# Nanobody replacements against a DUF192 domain-containing protein

The target is a DUF192 domain-containing protein from unclassified Flavobacteriaceae: MKPHFLIFFYILLGMFFTRCGENKSSNVTQQEITFQKEGELSIINSTGEIVADFEIEIADTPYERQTGLMYRKVLQQNHAMLFVFEDSQLLNFYMKNTQIPLDLIFINDQMEIVSIYSDAQPFDQKGISSKFNSKYVLEINARESDRLAIASGMKIKFNRL

The starting nanobody (numbered sequentially, not by an antibody scheme) is: QVQLQESGGGLVQAGGSLRLSCAAAGRTSSIFAMGWFRQAPGKEREFVGTMDWGDGITYYADSVKGRFIISRDNAKNTVYLQMNSLKPEDTAVYYCAAALKDLGRMFTFDYWGQGTQVTVSS

Folding the sequences together gives this model.
Amino acid sequence: MKPHFLIFFYILLGMFFTRCGENKSSNVTQQEITFQKEGELSIINSTGEIVADFEIEIADTPYERQTGLMYRKVLQQNHAMLFVFEDSQLLNFYMKNTQIPLDLIFINDQMEIVSIYSDAQPFDQKGISSKFNSKYVLEINARESDRLAIASGMKIKFNRL
Amino acid sequence: QVQLQESGGGLVQAGGSLRLSCAAAGRTSSIFAMGWFRQAPGKEREFVGTMDWGDGITYYADSVKGRFIISRDNAKNTVYLQMNSLKPEDTAVYYCAAALKDLGRMFTFDYWGQGTQVTVSS
């Protein structure tokens, strides 16, 4: 009985049983970037209730922030990317090389959501301003901010693993 | 290596209009995006609007959408801000800014004009 691995790491829990076949089937070299959990983040409304929880990757170097979710094919519903900047500033993002439709949530240095850009379309080159000084950006799947009732004025809390 | 000069500011009555200009000089072929920003006394600088230099697509702050229009004259390397239906809350120093570098998922405005005062009287 030969183990057969076809390794696809998707946000969808890695439900694909992996196989590494060397002599029976065509070898598939997996080159897709997969989600790597680096922390957890909660969004908290004005009454102190948690309205959403995410597992996050953290982009906190210049290189990681410039890449973001570029080239990724999937983002599971409970996964997100948190961009962390050294200073609070007006930020400008766009969907260059980004295949996943996203919501962009801009967060100030007091952990408060200051603006949300919903339903950013794949590959759209329109510049998306934070509109207000921001220190963090949380990217989640498109339209999830509406579904989860995430709004400006709510707070975040996150931890690193 | 880009120099930006705003002009067209001044005193205007509420409900009036004003057109700001921003002339770019230097390495203007490298401009990726142009933007307008403003800063009222005692407040942080805020976003007004941007134009992508390749395709001309614009994006505006909610507070000015439908009243302000960004346009350009490529022959003069000039971007404009047409401000209509002005309100006292539009009183600010207005800055033109240029981005010359695409940083992947983001870009920054690294070149700034000196600003031009717009005062809207009630």

All structures and binding outcomes here are computer predictions, not laboratory measurements.

## D52R

Asp52, in the binder's CDR2, makes no consistent contact with the target. Replacing it with arginine is predicted to boost binding. Arg52 hydrogen bonds to the target's Gln125 and lies against it, while the binder's Asp102 gains contact with target Tyr94. The likely advantage is reach: arginine carries hydrogen bond donors across a gap that aspartate cannot span. This variant becomes the parent.

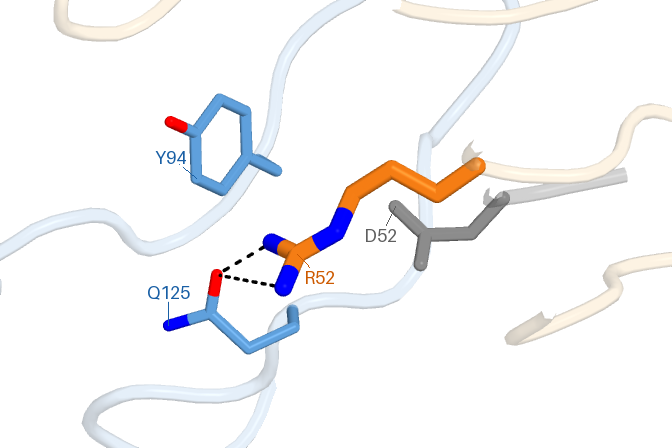
D52R beside target Tyr94 and Gln125, with the old side chain in gray, the new one in orange and target residues in blue. Each close-up shows one of several predicted models, with close polar atoms joined by dashes; a bond that most other predictions lack is treated as absent in the text.

## F109Y

Phe109, in the binder's CDR3, rests against Asn92 in a target loop. With tyrosine here, the variant ranks better. The ring keeps its contact and the side chain now hydrogen bonds to Asn92, so the added hydroxyl probably explains the gain. The binder's Tyr59 also shifts toward Asn92 and away from target Tyr117 and Ile128. F109Y joins D52R in the parent.

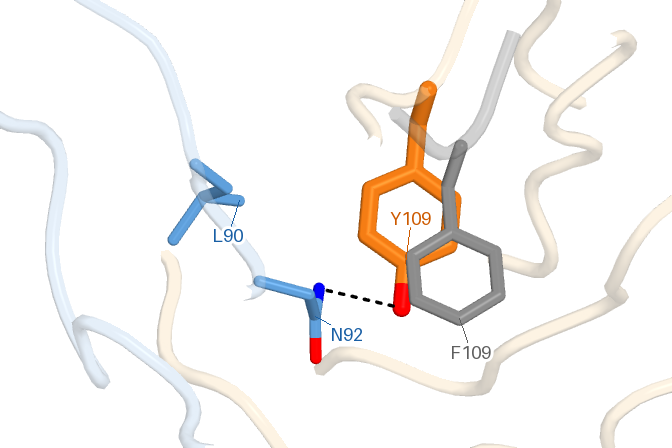
F109Y with target Leu90 and Asn92.

## L103P

The binder's CDR3 residue Leu103 only grazes Gln66, in a target helix. Proline in its place is predicted to diminish binding sharply. The Pro103 backbone hydrogen bonds to target Lys96, and binder residues 104 to 106 gain backbone hydrogen bonds to Gln66. However, the binder's Asp102 loses its salt bridge to Lys96 and its hydrogen bond to target Tyr94. Proline restricts the backbone and may force a less suitable loop shape. The parent keeps leucine.

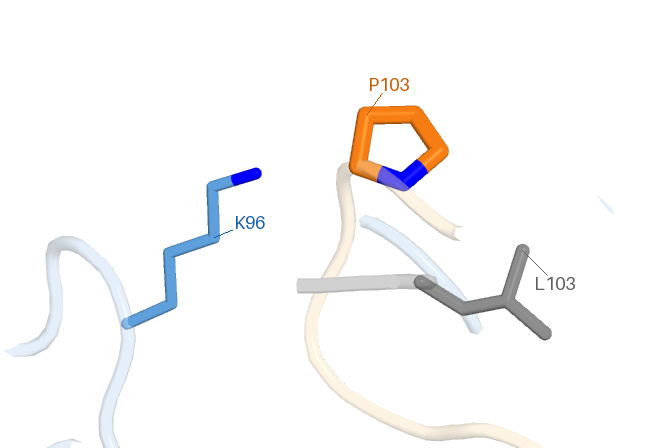
L103P near target Lys96, with the old binder superposed on the new pose.

## F107L

Phe107, in the binder's CDR3, sits against target Asn92, and their backbones share a hydrogen bond. The leucine variant ranks far worse and is dropped. It yields no reliable bound arrangement, so its contacts cannot be interpreted. One possibility is that a branched aliphatic group fits poorly where a flat ring lay along the target loop.

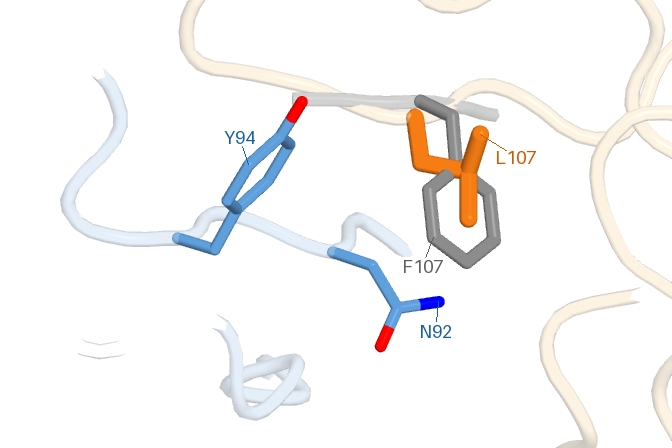
F107L with target Asn92 and Tyr94.

## F107S

Here the same Phe107, with its ring and backbone on target Asn92, becomes a small, polar serine. This replacement is predicted to diminish binding, though less severely than leucine. Ser107 keeps the backbone bond and adds a hydrogen bond to target Tyr94, but the side-chain packing disappears, and the binder's Tyr59 also leaves Asn92. Together, the two variants suggest that the aromatic shape matters more than hydrophobicity alone. Phe107 stays.

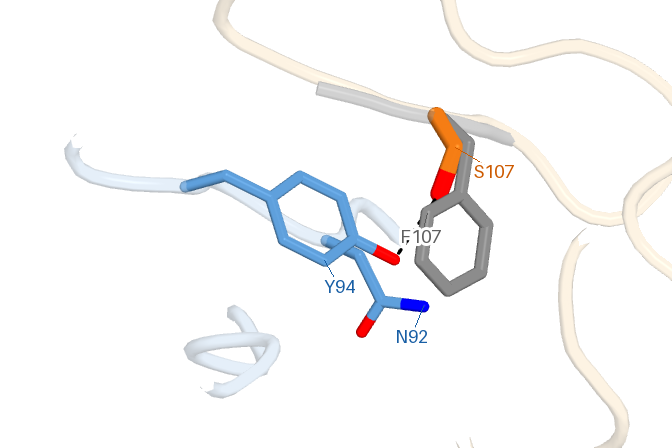
F107S with target Asn92 and Tyr94.

## Y59L

In the parent, the binder's CDR2 residue Tyr59 hydrogen bonds to target Asn92 and contacts both it and Gly127. Leucine ranks better. It gives up the Asn92 interactions and settles against target Gly127 and Ile128, while the binder's Phe107 gains contact with target Tyr94. A compact nonpolar side chain probably fits this stretch of loop well enough to outweigh the lost hydrogen bond. The parent now carries D52R, Y59L and F109Y.

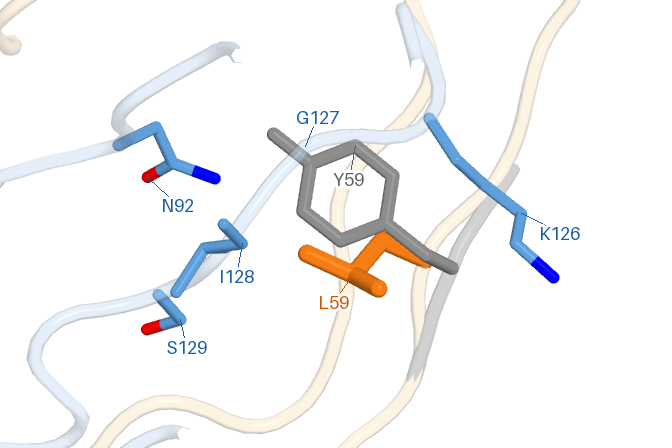
Y59L with target Asn92 and the stretch from Lys126 to Ser129.

## G104Y

Gly104, in the binder's CDR3, has only glancing contact with target Gln66, Met70, Tyr94 and Lys96. Installing tyrosine leaves predicted binding essentially unchanged. The ring lies against Gln66 and Lys96, but the neighboring binder residue Arg105 loses its backbone hydrogen bond with Gln66. Gain and loss may cancel, and the parent retains glycine.

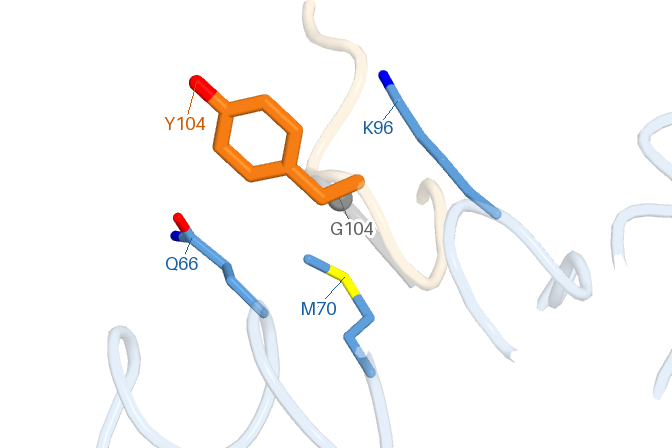
G104Y with target Gln66, Met70 and Lys96.

## T108I

The binder's Thr108, also in CDR3, contacts Gln89 in a target loop. With isoleucine, the variant ranks about level with the parent. Ile108 touches the same glutamine, and no other contacts change. Both residues branch at the beta carbon, so similar shape may matter more here than polarity. The replacement is not carried forward.

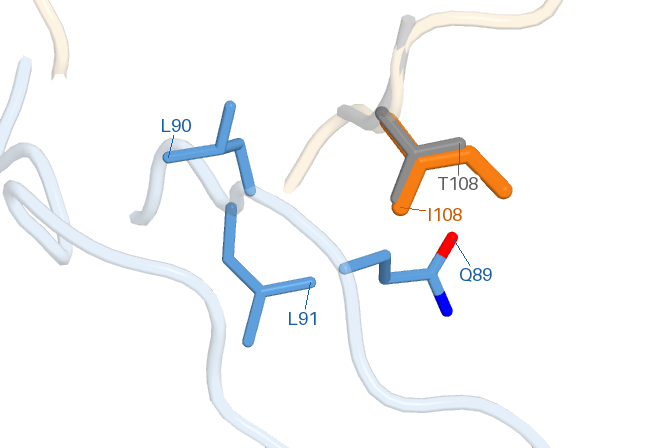
T108I with target Gln89, Leu90 and Leu91.

## L103N

Binder Leu103, still barely in contact with target Gln66, is replaced by asparagine, which is similar in shape but polar. The variant ranks worse and is set aside. Asn103 brushes Gln66 just as lightly, and the other contacts hold, so the interface offers no explanation. Leucine may help organize CDR3 itself.

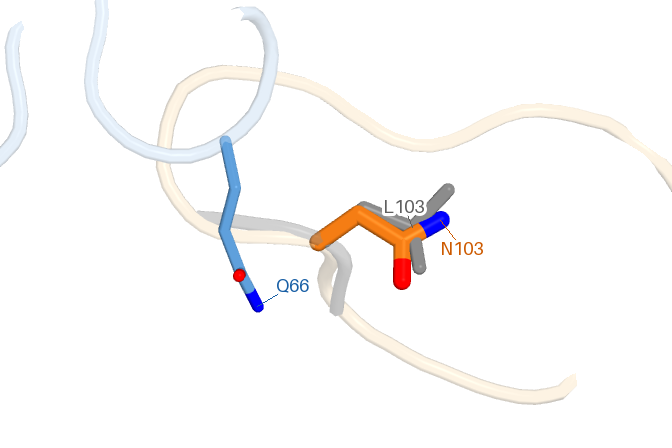
L103N beside target Gln66.

## M106Q

Met106, in the binder's CDR3, nestles against target Arg65, Phe83 and Phe93. Glutamine is predicted to diminish binding. It occupies much the same place, touching Arg65, Phe93 and now Phe85 instead of Phe83. The likely cost is chemical: an amide gives up favorable interactions with water to sit among aromatic rings, an environment that suits methionine's flexible, nonpolar chain. Methionine remains in the parent.

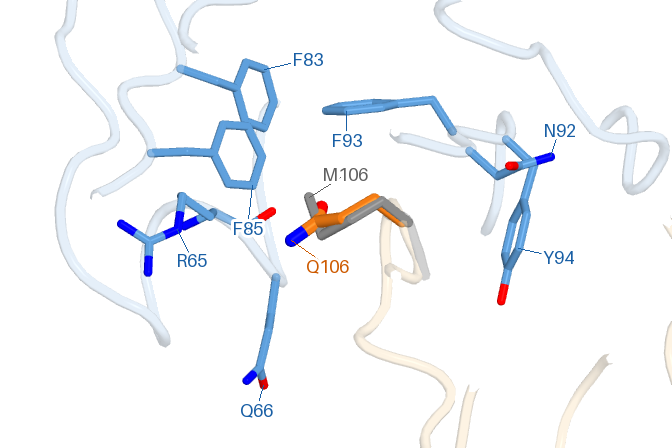
M106Q with surrounding target residues, including Arg65, Phe83, Phe85 and Phe93.

## R105N

The binder's CDR3 residue Arg105 forms a salt bridge with Glu139 on a target strand. It also contacts target Gln66, Met70 and Phe93, makes backbone hydrogen bonds with Gln66 and Tyr94, and reaches the Tyr94 backbone with its side chain. The asparagine variant ranks worse.

Asn105 keeps the Gln66 and Met70 packing and the backbone pairing with Tyr94, and it finds the backbone of target Arg65. The salt bridge and Phe93 contact are among the losses, which suggests that this site needs length and positive charge. Arginine is kept.

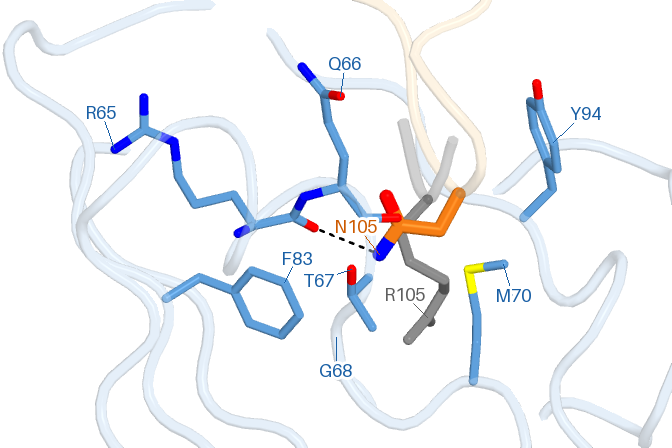
R105N with nearby target residues, including Arg65, Gln66, Met70 and Tyr94.

## R52D

In the current parent, binder Arg52 lies against target Tyr94 and hydrogen bonds both to it and to the backbone of target Gln125. Restoring the original aspartate is predicted to diminish binding greatly. Asp52 scarcely reaches Gln125, and the binder's Leu59 loses target Ile128. A new salt bridge between binder Asp62 and target Lys131 evidently does not compensate. This supports the idea that arginine's reach matters, and Arg52 stays.

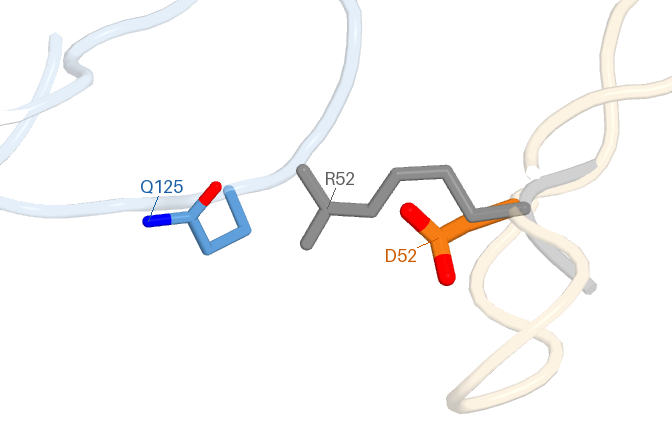
R52D near target Gln125, with the old binder superposed on the new pose.

## D102A

Asp102, in the binder's CDR3, forms a salt bridge with target Lys96. Trimming it to alanine gives a variant that ranks far worse. Ala102 touches target Tyr94 but cannot pair with the lysine. Farther along the binder loop, Met106 loses target Phe83, Thr108 loses Gln89, and Tyr109 loses its hydrogen bond to Asn92. The charge pair therefore probably helps position CDR3 as a whole. The parent keeps aspartate.

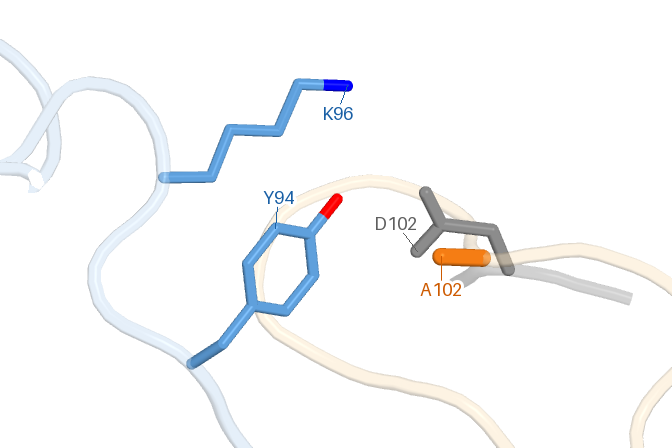
D102A with target Tyr94 and Lys96.

## L103V

This variant replaces binder Leu103, at the fringe of target Gln66, with the shorter, beta-branched valine. It ranks far worse, so leucine stays. Val103 only skims target Lys96, and the binder's Met106 loses target Phe83. These modest changes hardly explain so large a drop. Since proline, asparagine and valine all fall short, leucine's size, nonpolar character and backbone preferences may together support the loop's bound shape.

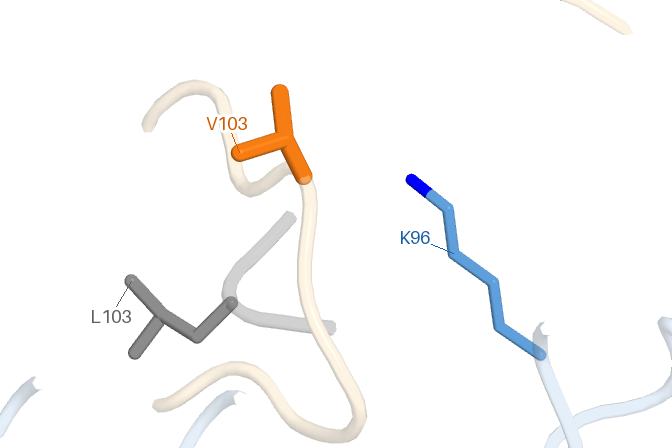
L103V near target Lys96, with the old binder superposed on the new pose.

## Y109F

Binder Tyr109 rests on target Leu90 and Asn92 and hydrogen bonds to the latter. Returning to phenylalanine is predicted to diminish binding substantially. Without the hydroxyl, the hydrogen bond disappears and the ring barely meets either residue. The hydroxyl thus appears to hold the ring in place as well as supplying a polar contact. Tyrosine is retained.

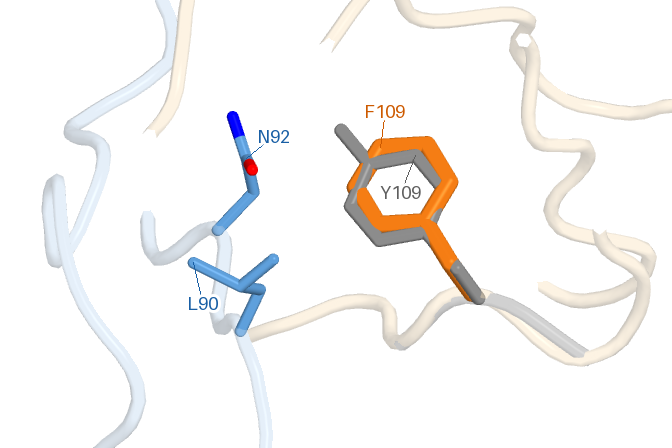
Y109F with target Leu90 and Asn92.

## The resulting design

The best design combines D52R, Y59L and F109Y. It ranks far better than the starting nanobody, and its interface is predicted with confidence.

Its sequence is: QVQLQESGGGLVQAGGSLRLSCAAAGRTSSIFAMGWFRQAPGKEREFVGTMRWGDGITLYADSVKGRFIISRDNAKNTVYLQMNSLKPEDTAVYYCAAALKDLGRMFTYDYWGQGTQVTVSS

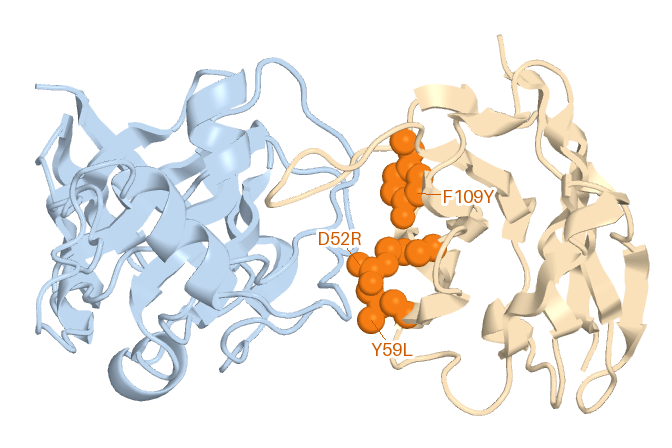
The whole final complex, with the target in pale blue, the binder in pale orange and side chains that differ from the start as orange spheres.

## What the predictions favor against this target

Much of the modelled interface is carried by binder CDR3 lying along the target loop from Gln89 to Lys96. The predictions favor an acidic residue at binder position 102 for target Lys96, and a long basic one at 105 for target Glu139. Position 106 suits a flexible nonpolar chain against the target's phenylalanines. Around target Asn92, they favor an aromatic ring at 107 and a hydroxyl-bearing ring at 109.

In CDR2, they favor a long hydrogen bond donor at 52, reaching target Tyr94 and Gln125, and a compact hydrophobic residue at 59, against target Gly127 and Ile128. The binder's framework also contacts target Leu90, Ser129, Lys131 and Phe132, although no variant tests those framework positions.

Binder positions 104 and 108 each tolerate the one replacement tried, without predicted benefit. The changes to avoid are removing either CDR3 charge, shortening Arg52 to aspartate, making 106 polar, and losing the ring at 107 or the hydroxyl at 109. Leu103 is also best kept: despite its minimal target contact, every replacement tried there ranks worse.